The starting design was a 125-residue nanobody seated on thioredoxin from Bacillota, with all three CDRs reaching a patch of loops and adjoining helices. The structures here were modeled, and every effect on binding is a prediction drawn from them, not a measurement.

Target: MIKIYNKDTNFEEEIKEGKVIVDFFATWCGPCRMISNVLEEISKEQEDIKILKIDVDEYDELAYKFQVMSIPTLVFYKDGKIINKKVGFCNKKELLGYFN

Starting nanobody: QVQLQESGGGLVQAGGSLRLSCAASGRTSSINRMGWYRQAPGKEREFVATIYRYGLTYYADSVKGRFTISRDNAKNTVYLQMNSLKPEDTAVYYCAARDRRSSGGGPEVSDIDYWGQGTQVTVSS

This is the structural model for those sequences.
């Protein structure tokens, strides 16, 4: 399931349980669009992985809180804990591997 | 309501360096992203680099590793340090700013809310 962060989103509740990928992106960023395609594939194949997308043009202060200094940046949560962080493009195998 | 003033352009030999500055004035509190675009004669204006108010940066592939964008928040000024310049970098360089209240945020010229007047950079071979 892919969810777009907005003003009504409770970030802490979204990352509290299970596997969550937080994707810091911008719509104009080429590598971000490539990651988005990979995330779409994962959402169709892996029902246990939630994806939360955060547009840095709308929420730059939130990106700063997570020390996101470039895009794309993916943050991997498991049961409310950050277990990995990846800056830049990676393929589906690499992405799924970050949960291990 | 926002004015952008570029400076620092000029003539430089290939392999050389220049530092561009862009000072913003007026109602700047809602500006969340500033950056640089360039336009060579006969070509479309193209994205070069951007920096968010809180320091997130992004670069066009053609300049990555050679150009560095930075920001001095106290002065409302953005800088573009251009190293290892090539003749292909010759262009008018425009400062650009995006208001966070605008919809859209792409590299398209139409998505930019404020433009400077431009500063010429010429790189000789």
């Amino acid at each position: 399931m892919i969810k777009i962060y907005n003003k009504d989103t409770n970030f802490e509740e979204e990352i509290k349980e299970g596997k969550v990928i937080v994707d810091f992106f911008a719509t104009w960023c080429g590598p971000c669009r490539m990651i988005s395609n990979v995330l779409e594939e994962i959402s169709k194949e892996q029902e246990d992985i939630k994806i939360l997308k955060i547009d840095v043009d709308e929420y730059d202060e939130l990106a700063y809180k997570f020390q996101v200094m470039s895009i794309p940046t993916l943050v991997f949560y498991k049961d409310g804990k950050i277990i990995n962080k990846k800056v830049g493009f990676c393929n589906k195998k690499e992405l799924l591997g970050y949960f291990n | 309501q926002v004015q952008l003033q570029e400076s620092g352009g000029g003539l430089v030999q290939a392999g050389g360096s220049l530092r561009l500055s862009c000072a913003a004035s007026g109602r700047t509190s809602s500006i969340n992203r500033m950056g640089w675009y360039r336009q060579a004669p006969g070509k479309e204006r193209e994205f070069v680099a951007t920096i968010y108010r809180y320091g997130l940066t992004y670069y066009a592939d053609s300049v990555k590793g050679r150009f560095t964008i930075s920001r001095d928040n106290a002065k409302n000024t953005v800088y573009l340090q251009m190293n290892s310049l090539k003749p292909e970098d010759t262009a008018v360089y425009y400062c650009a700013a995006r208001d966070r209240r605008s919809s859209g945020g792409g590299p398209e010229v139409s998505d930019i809310d404020y433009w400077g007047q431009g500063t010429q950079v010429t790189v000789s071979s």

Numbering runs sequentially along each chain and follows no antibody scheme. The binder's Arg33, Thr50, Tyr52, Tyr58 and Pro107 gathered around the target's Trp28. The target's Asp57 formed salt bridges with binder Arg33 and Arg98, and its Asp60 paired with binder Arg100. CDR2 also lay along the target loop from Val68 to Ile71.

The first mutant was Y54N, in CDR2, where the tyrosine had rested against the target's Asp60, Glu61 and Tyr64 and hydrogen-bonded to Glu61. The verdict was a large predicted loss against the starting design, which was retained. The mutant could not be placed on the target with confidence. Asparagine was probably too short to cover the helical surface that the ring had reached.

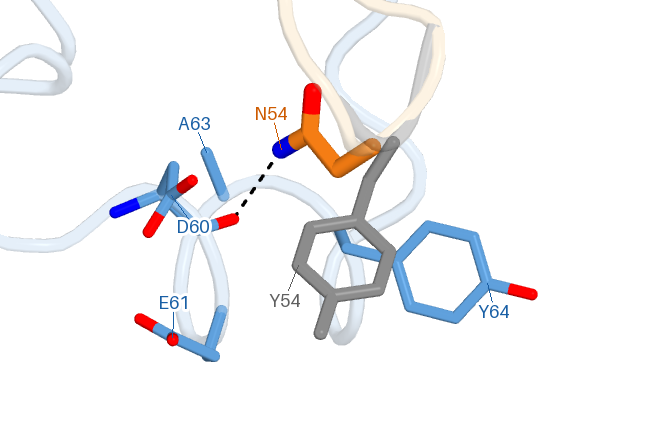
Y54N beside target Asp60, Glu61 and Tyr64, with the old side chain in gray, the new one in orange and target residues in blue. Dashes in these pictures mark polar contacts in a single prediction; the text counts only contacts that most of the models share.

N32L replaced a CDR1 asparagine that hydrogen-bonded to the backbone of the target's Asp57. Checked in silico, it looked like an upgrade, and it became the best design so far. Leu32 gave up the hydrogen bond and lay against target Asp57 and Asp60. Even acidic residues offer carbon atoms to pack against, and covering them may have been worth more than a bond that water could also supply.

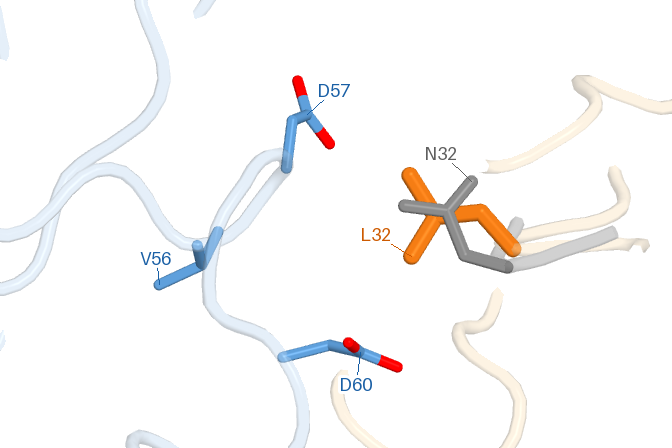
N32L with target Val56, Asp57 and Asp60.

P107M changed a CDR3 proline that leaned on the target's Trp28. Under this mutation, predicted affinity held about steady, and it was not adopted. Methionine also reached Trp28, while binder Arg33 lost its contact with that ring, so one contact may simply have replaced another.

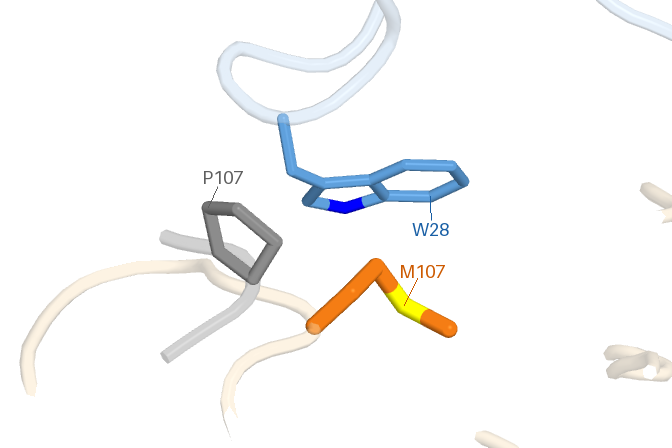
P107M next to target Trp28.

T50R altered a CDR2 threonine that by then only grazed the target's Trp28. Set against the best design so far, it showed a large loss in predicted affinity and was dropped. No reliable binding mode emerged. I suspect there was no room for a long, charged side chain at the foot of the tryptophan.

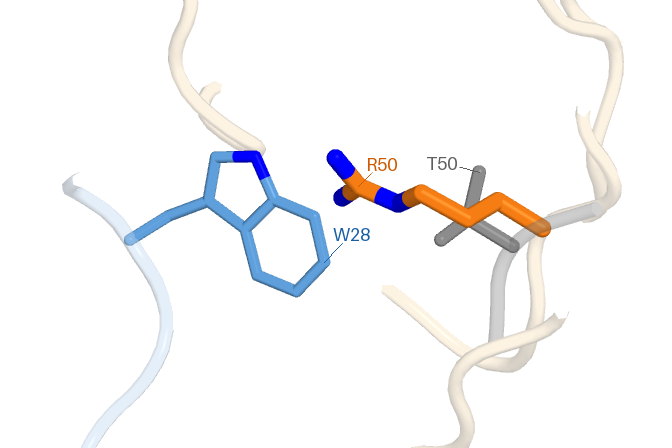
T50R next to target Trp28.

I31L exchanged a CDR1 residue that had no consistent contact with the target. With this mutation, engagement was predicted to be preserved, and the design stayed as it was. Leucine made no lasting contact either, as one might expect of a conservative swap off the interface.

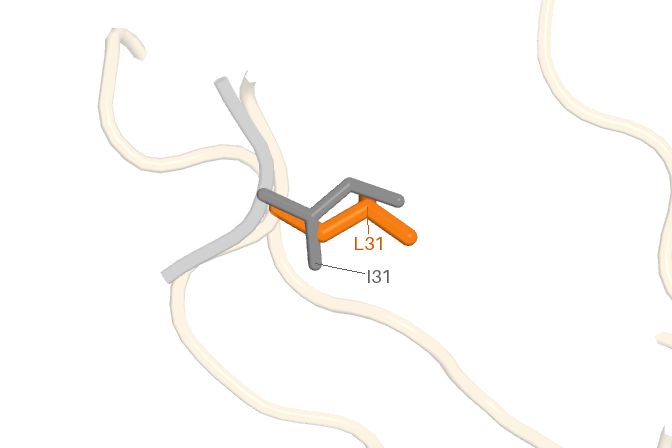
I31L, with no target residue near enough to draw.

G55W and L56R came together in CDR2. Gly55 had brushed the target's Met69, and Leu56 had nestled among target Val56, Val68, Met69, Ser70 and Ile71. The computed verdict was a heavy loss, and the pair was discarded. The complex had no dependable arrangement. A charge in that largely nonpolar patch or a bulky ring in place of glycine could each have been responsible.

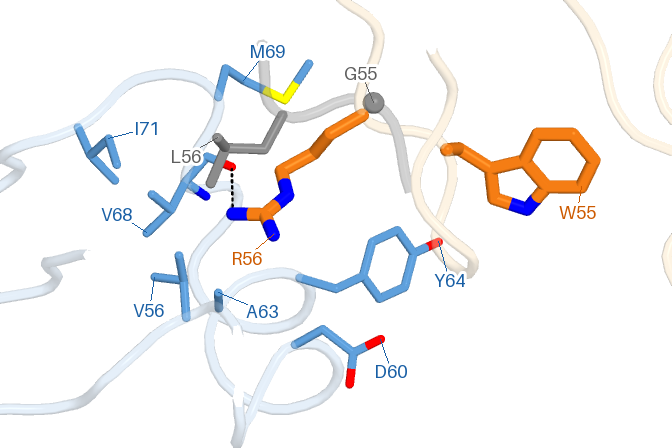
G55W and L56R among target residues including Val56, Tyr64, Val68, Met69 and Ile71.

The next mutant combined D99E and P107M in CDR3, where Asp99 had no regular target partner and Pro107 touched the target's Trp28. In silico this looked like an upgrade, and both mutations were carried forward with N32L. Met107 again met Trp28 as binder Arg33 lost it, and Glu99 made no stable contact. Since P107M alone had been neutral in the same background, D99E seemed to matter, by itself or with the methionine, but the contacts did not show how.

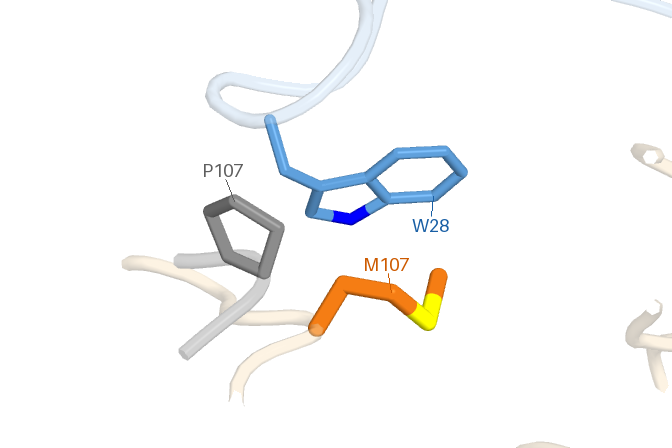
P107M, from the double mutant, beside target Trp28.

Y58N replaced a CDR2 tyrosine lying against the target's Trp28 and Cys29. Under Y58N, modeled affinity fell sharply, so the tyrosine stayed. Asn58 still touched Trp28, and binder Tyr52 and Leu56 picked up contacts with it too. However, binder Arg33 lost its salt bridge to target Asp57, Tyr52 left target Val56, and Tyr54 lost its hydrogen bond to target Glu61. Such widespread changes suggested that the large ring helped set the angle of the whole nanobody.

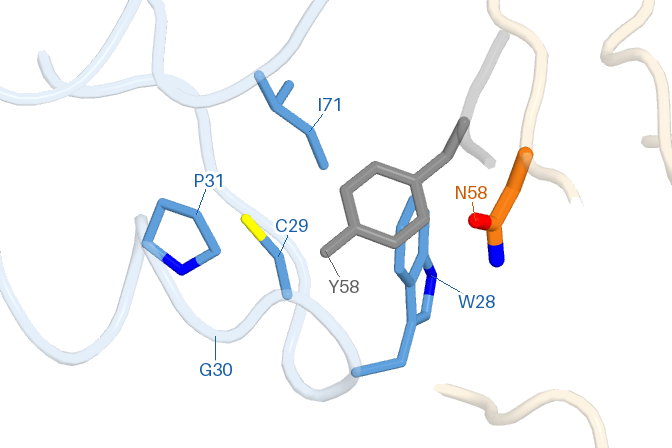
Y58N with target Trp28, Cys29, Gly30, Pro31 and Ile71.

L56Q and T57V changed neighbors in CDR2. The leucine had sat between the target's Val56 and its Val68 to Ile71 loop, and the threonine had shared a main-chain hydrogen bond with target Met69. This mutant showed a large loss in computed affinity and was set aside. Its position on the target was uncertain. Valine can in principle keep a main-chain bond, so I would suspect the polar glutamine first, although the two mutations were not separated.

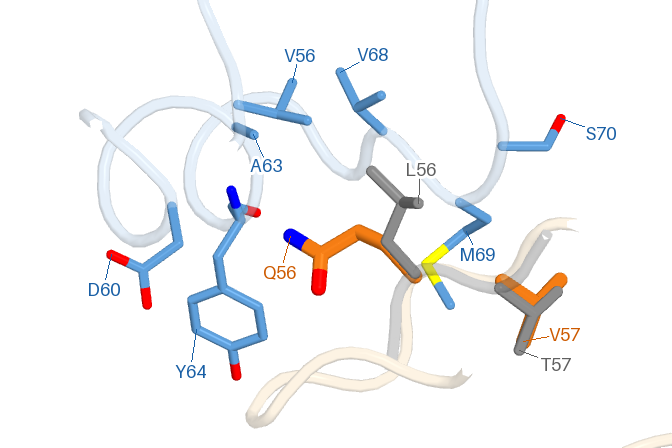
L56Q and T57V near target Val56, Val68, Met69 and Ser70.

Y52F removed the hydroxyl from a CDR2 tyrosine that contacted the target's Val56 and Asp57 and hydrogen-bonded to the latter. Once the binder took it on, engagement was predicted to be greatly enhanced, making this the best design so far. Phe52 lay against target Trp28 as well as Val56 and Asp57. Binder Arg33 regained Trp28, and binder Tyr58 gained a hydrogen bond to the backbone of target Gly30. The hydroxyl had perhaps cost more to bury than its bond repaid, or had held the ring away from a better seat.

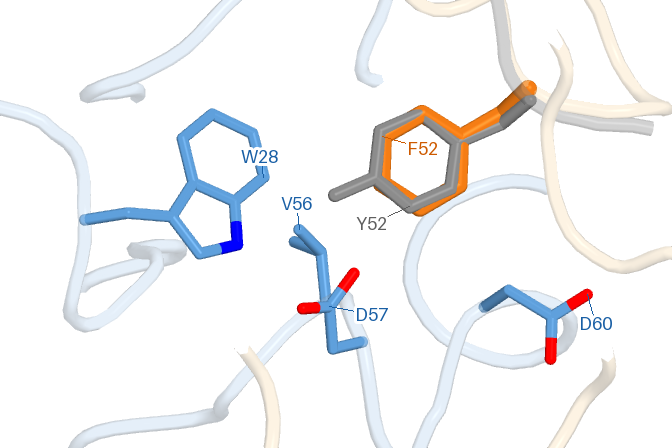
Y52F with target Trp28, Val56, Asp57 and Asp60.

L32N restored the original CDR1 residue where leucine had been covering the target's Asp57 and Asp60. The verdict was a predicted loss, and leucine was kept. Asparagine recovered its hydrogen bond to the Asp57 backbone but lost the packing. Seeing the same preference in a second background strengthened the inference that surface coverage mattered more here.

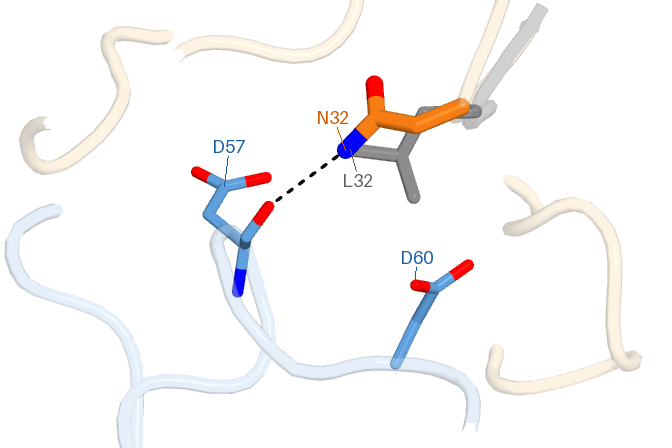
L32N with target Asp57 and Asp60.

R33W and L56D were made together. Arg33 in CDR1 had lain on the target's Trp28 and paired with its Asp57, while Leu56 occupied the patch around target Val56 and Ile71. Checked computationally, the pair looked like a severe downgrade and went no further. No trustworthy pose was found. Losing the salt bridge and pushing a carboxylate into a nonpolar site were both plausible causes.

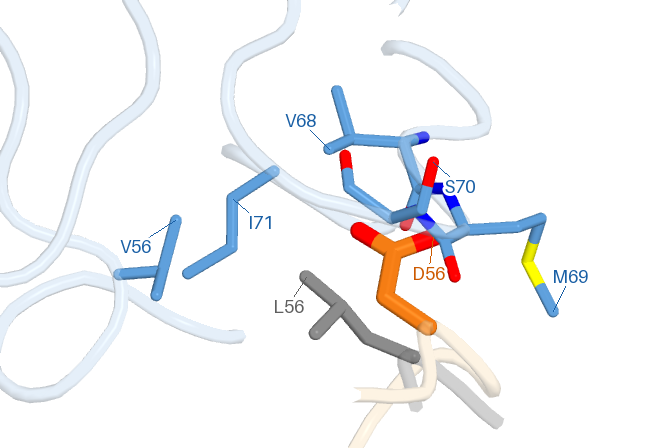
L56D laid onto the earlier design's pose, with target Val56 and Val68 through Ile71.

G104N added a side chain to a CDR3 glycine that skimmed the target's Glu58. Expected affinity stayed about level, and glycine remained. Asn104 found no steady partner, and binder Tyr58 lost its hydrogen bond to target Gly30, which suggested that this bond contributed little on its own.

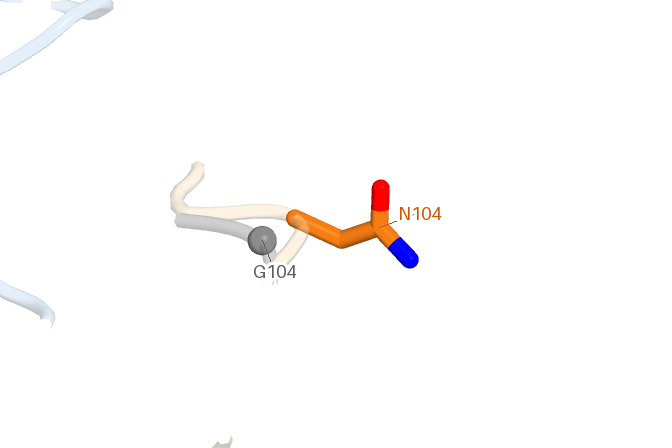
G104N, with no target residue close enough to show.

L56M put another hydrophobic residue where the binder's leucine met target Val56, Val68, Met69, Ser70 and Ile71. Assessed against the target, it gave a large loss in predicted affinity and was rejected. Methionine reached the same residues, and binder Phe52 lost contact with target Asp57. Those contacts hardly explained so large an effect, though branched leucine may have fitted more snugly than a longer, more flexible chain.

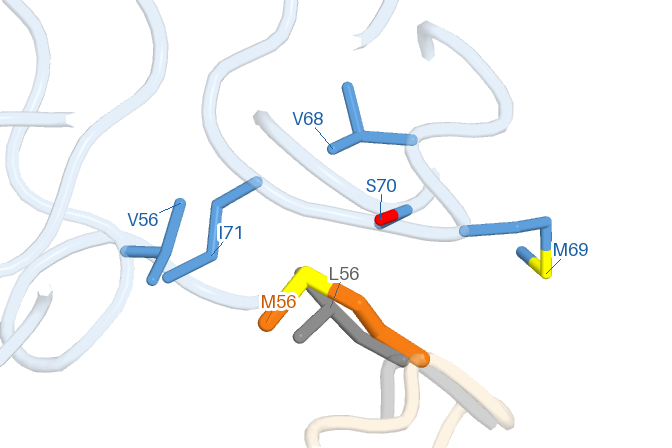
L56M against target Val56, Val68, Met69, Ser70 and Ile71.

F52V replaced the CDR2 ring that spanned the target's Trp28, Val56 and Asp57. With valine there, engagement was predicted to be badly impaired, and phenylalanine was retained. Val52 made only a glancing contact with target Asp60. Being nonpolar was apparently not enough without the ring's reach.

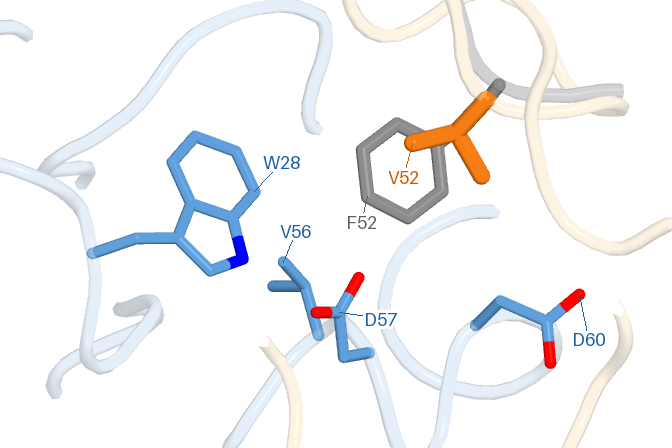
F52V with target Trp28, Val56, Asp57 and Asp60.

F52Y and Y58H changed two CDR2 rings. Phe52 had touched target Trp28, Val56 and Asp57, while Tyr58 had touched target Trp28, Cys29 and Ile71 and bonded to the Gly30 backbone. The modeled verdict was a large loss, and neither was kept. Tyr52 held its packing and hydrogen-bonded to Trp28 and Asp57, but binder Arg33 lost both of those partners, and His58 reached only Trp28. The hydroxyl may have competed with the arginine, though the histidine could have shared the blame.

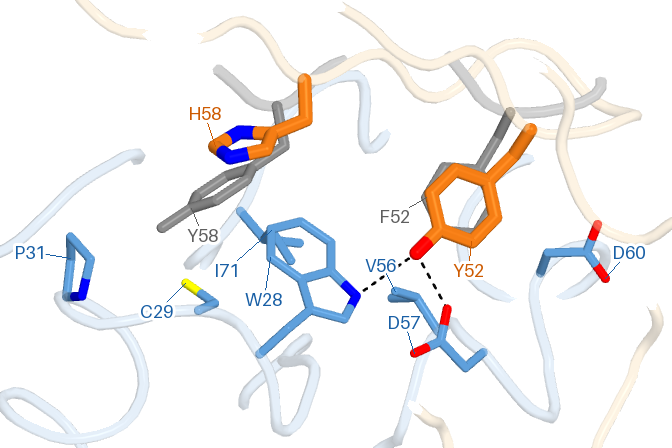
F52Y and Y58H with target residues including Trp28, Cys29, Val56, Asp57 and Ile71.

M34T and Y58H paired a change at a CDR1 methionine, which had no persistent target contact, with the same replacement of the tyrosine spanning target Trp28, Cys29, Gly30 and Ile71. In silico it looked like a downgrade, and it was not taken up. Thr34 stayed off the interface, and His58 again kept only Trp28. The smaller ring was a likely cause, but an effect of M34T on the nanobody's own packing could not be excluded.

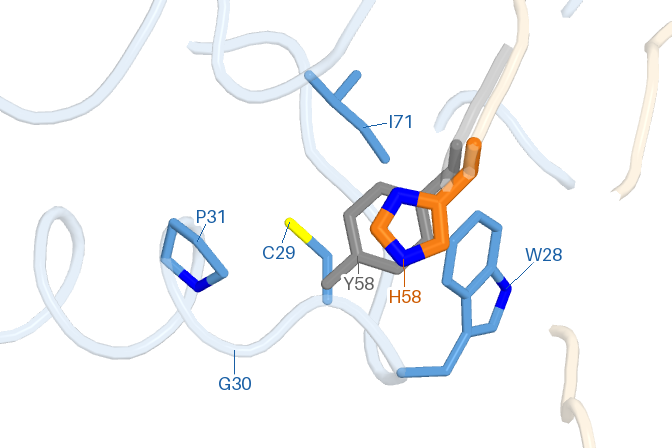
Y58H with target Trp28, Cys29, Gly30, Pro31 and Ile71.

The best design overall carried N32L, Y52F, D99E and P107M, and was predicted to bind far better than the start, with a confidently modeled interface.

Final nanobody: QVQLQESGGGLVQAGGSLRLSCAASGRTSSILRMGWYRQAPGKEREFVATIFRYGLTYYADSVKGRFTISRDNAKNTVYLQMNSLKPEDTAVYYCAARERRSSGGGMEVSDIDYWGQGTQVTVSS

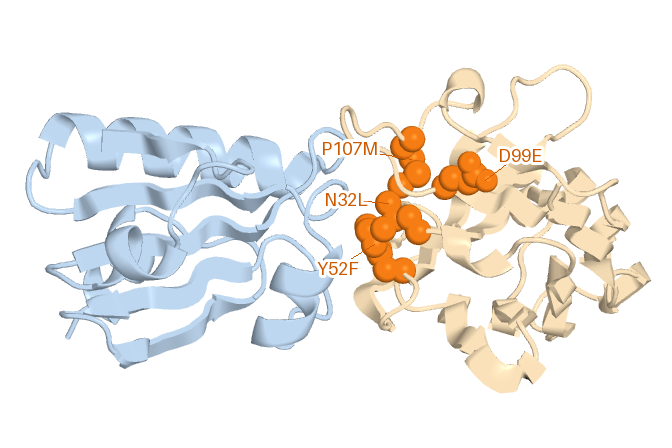
The final complex, with the target in pale blue, the binder in pale orange and the side chains that differ from the start as orange spheres.

For this target, the predictions favored closely fitted aromatic and nonpolar side chains, mostly in CDR2. They preferred phenylalanine at binder position 52, across the target's Trp28, Val56 and Asp57, and leucine at 56, against the target's Val56 and its Val68 to Ile71 loop. Full-sized tyrosines suited position 54, on target Asp60 and Tyr64, and position 58, on target Trp28, Cys29 and Ile71. In CDR1, leucine at 32 was preferred to a hydrogen-bonding asparagine. Around this core, binder Arg33 and Arg100 paired with target Asp57 and Asp60, and binder Thr57 bonded to the backbone of target Met69, though none of these was tested alone. The binder's Glu99 and Met107 were favored as a pair.

The predictions argued against shrinking the rings at binder positions 52, 54 and 58, putting arginine at 50, or replacing Leu56, even with methionine. At both 32 and 52, they favored better packing over a hydrogen bond to the target.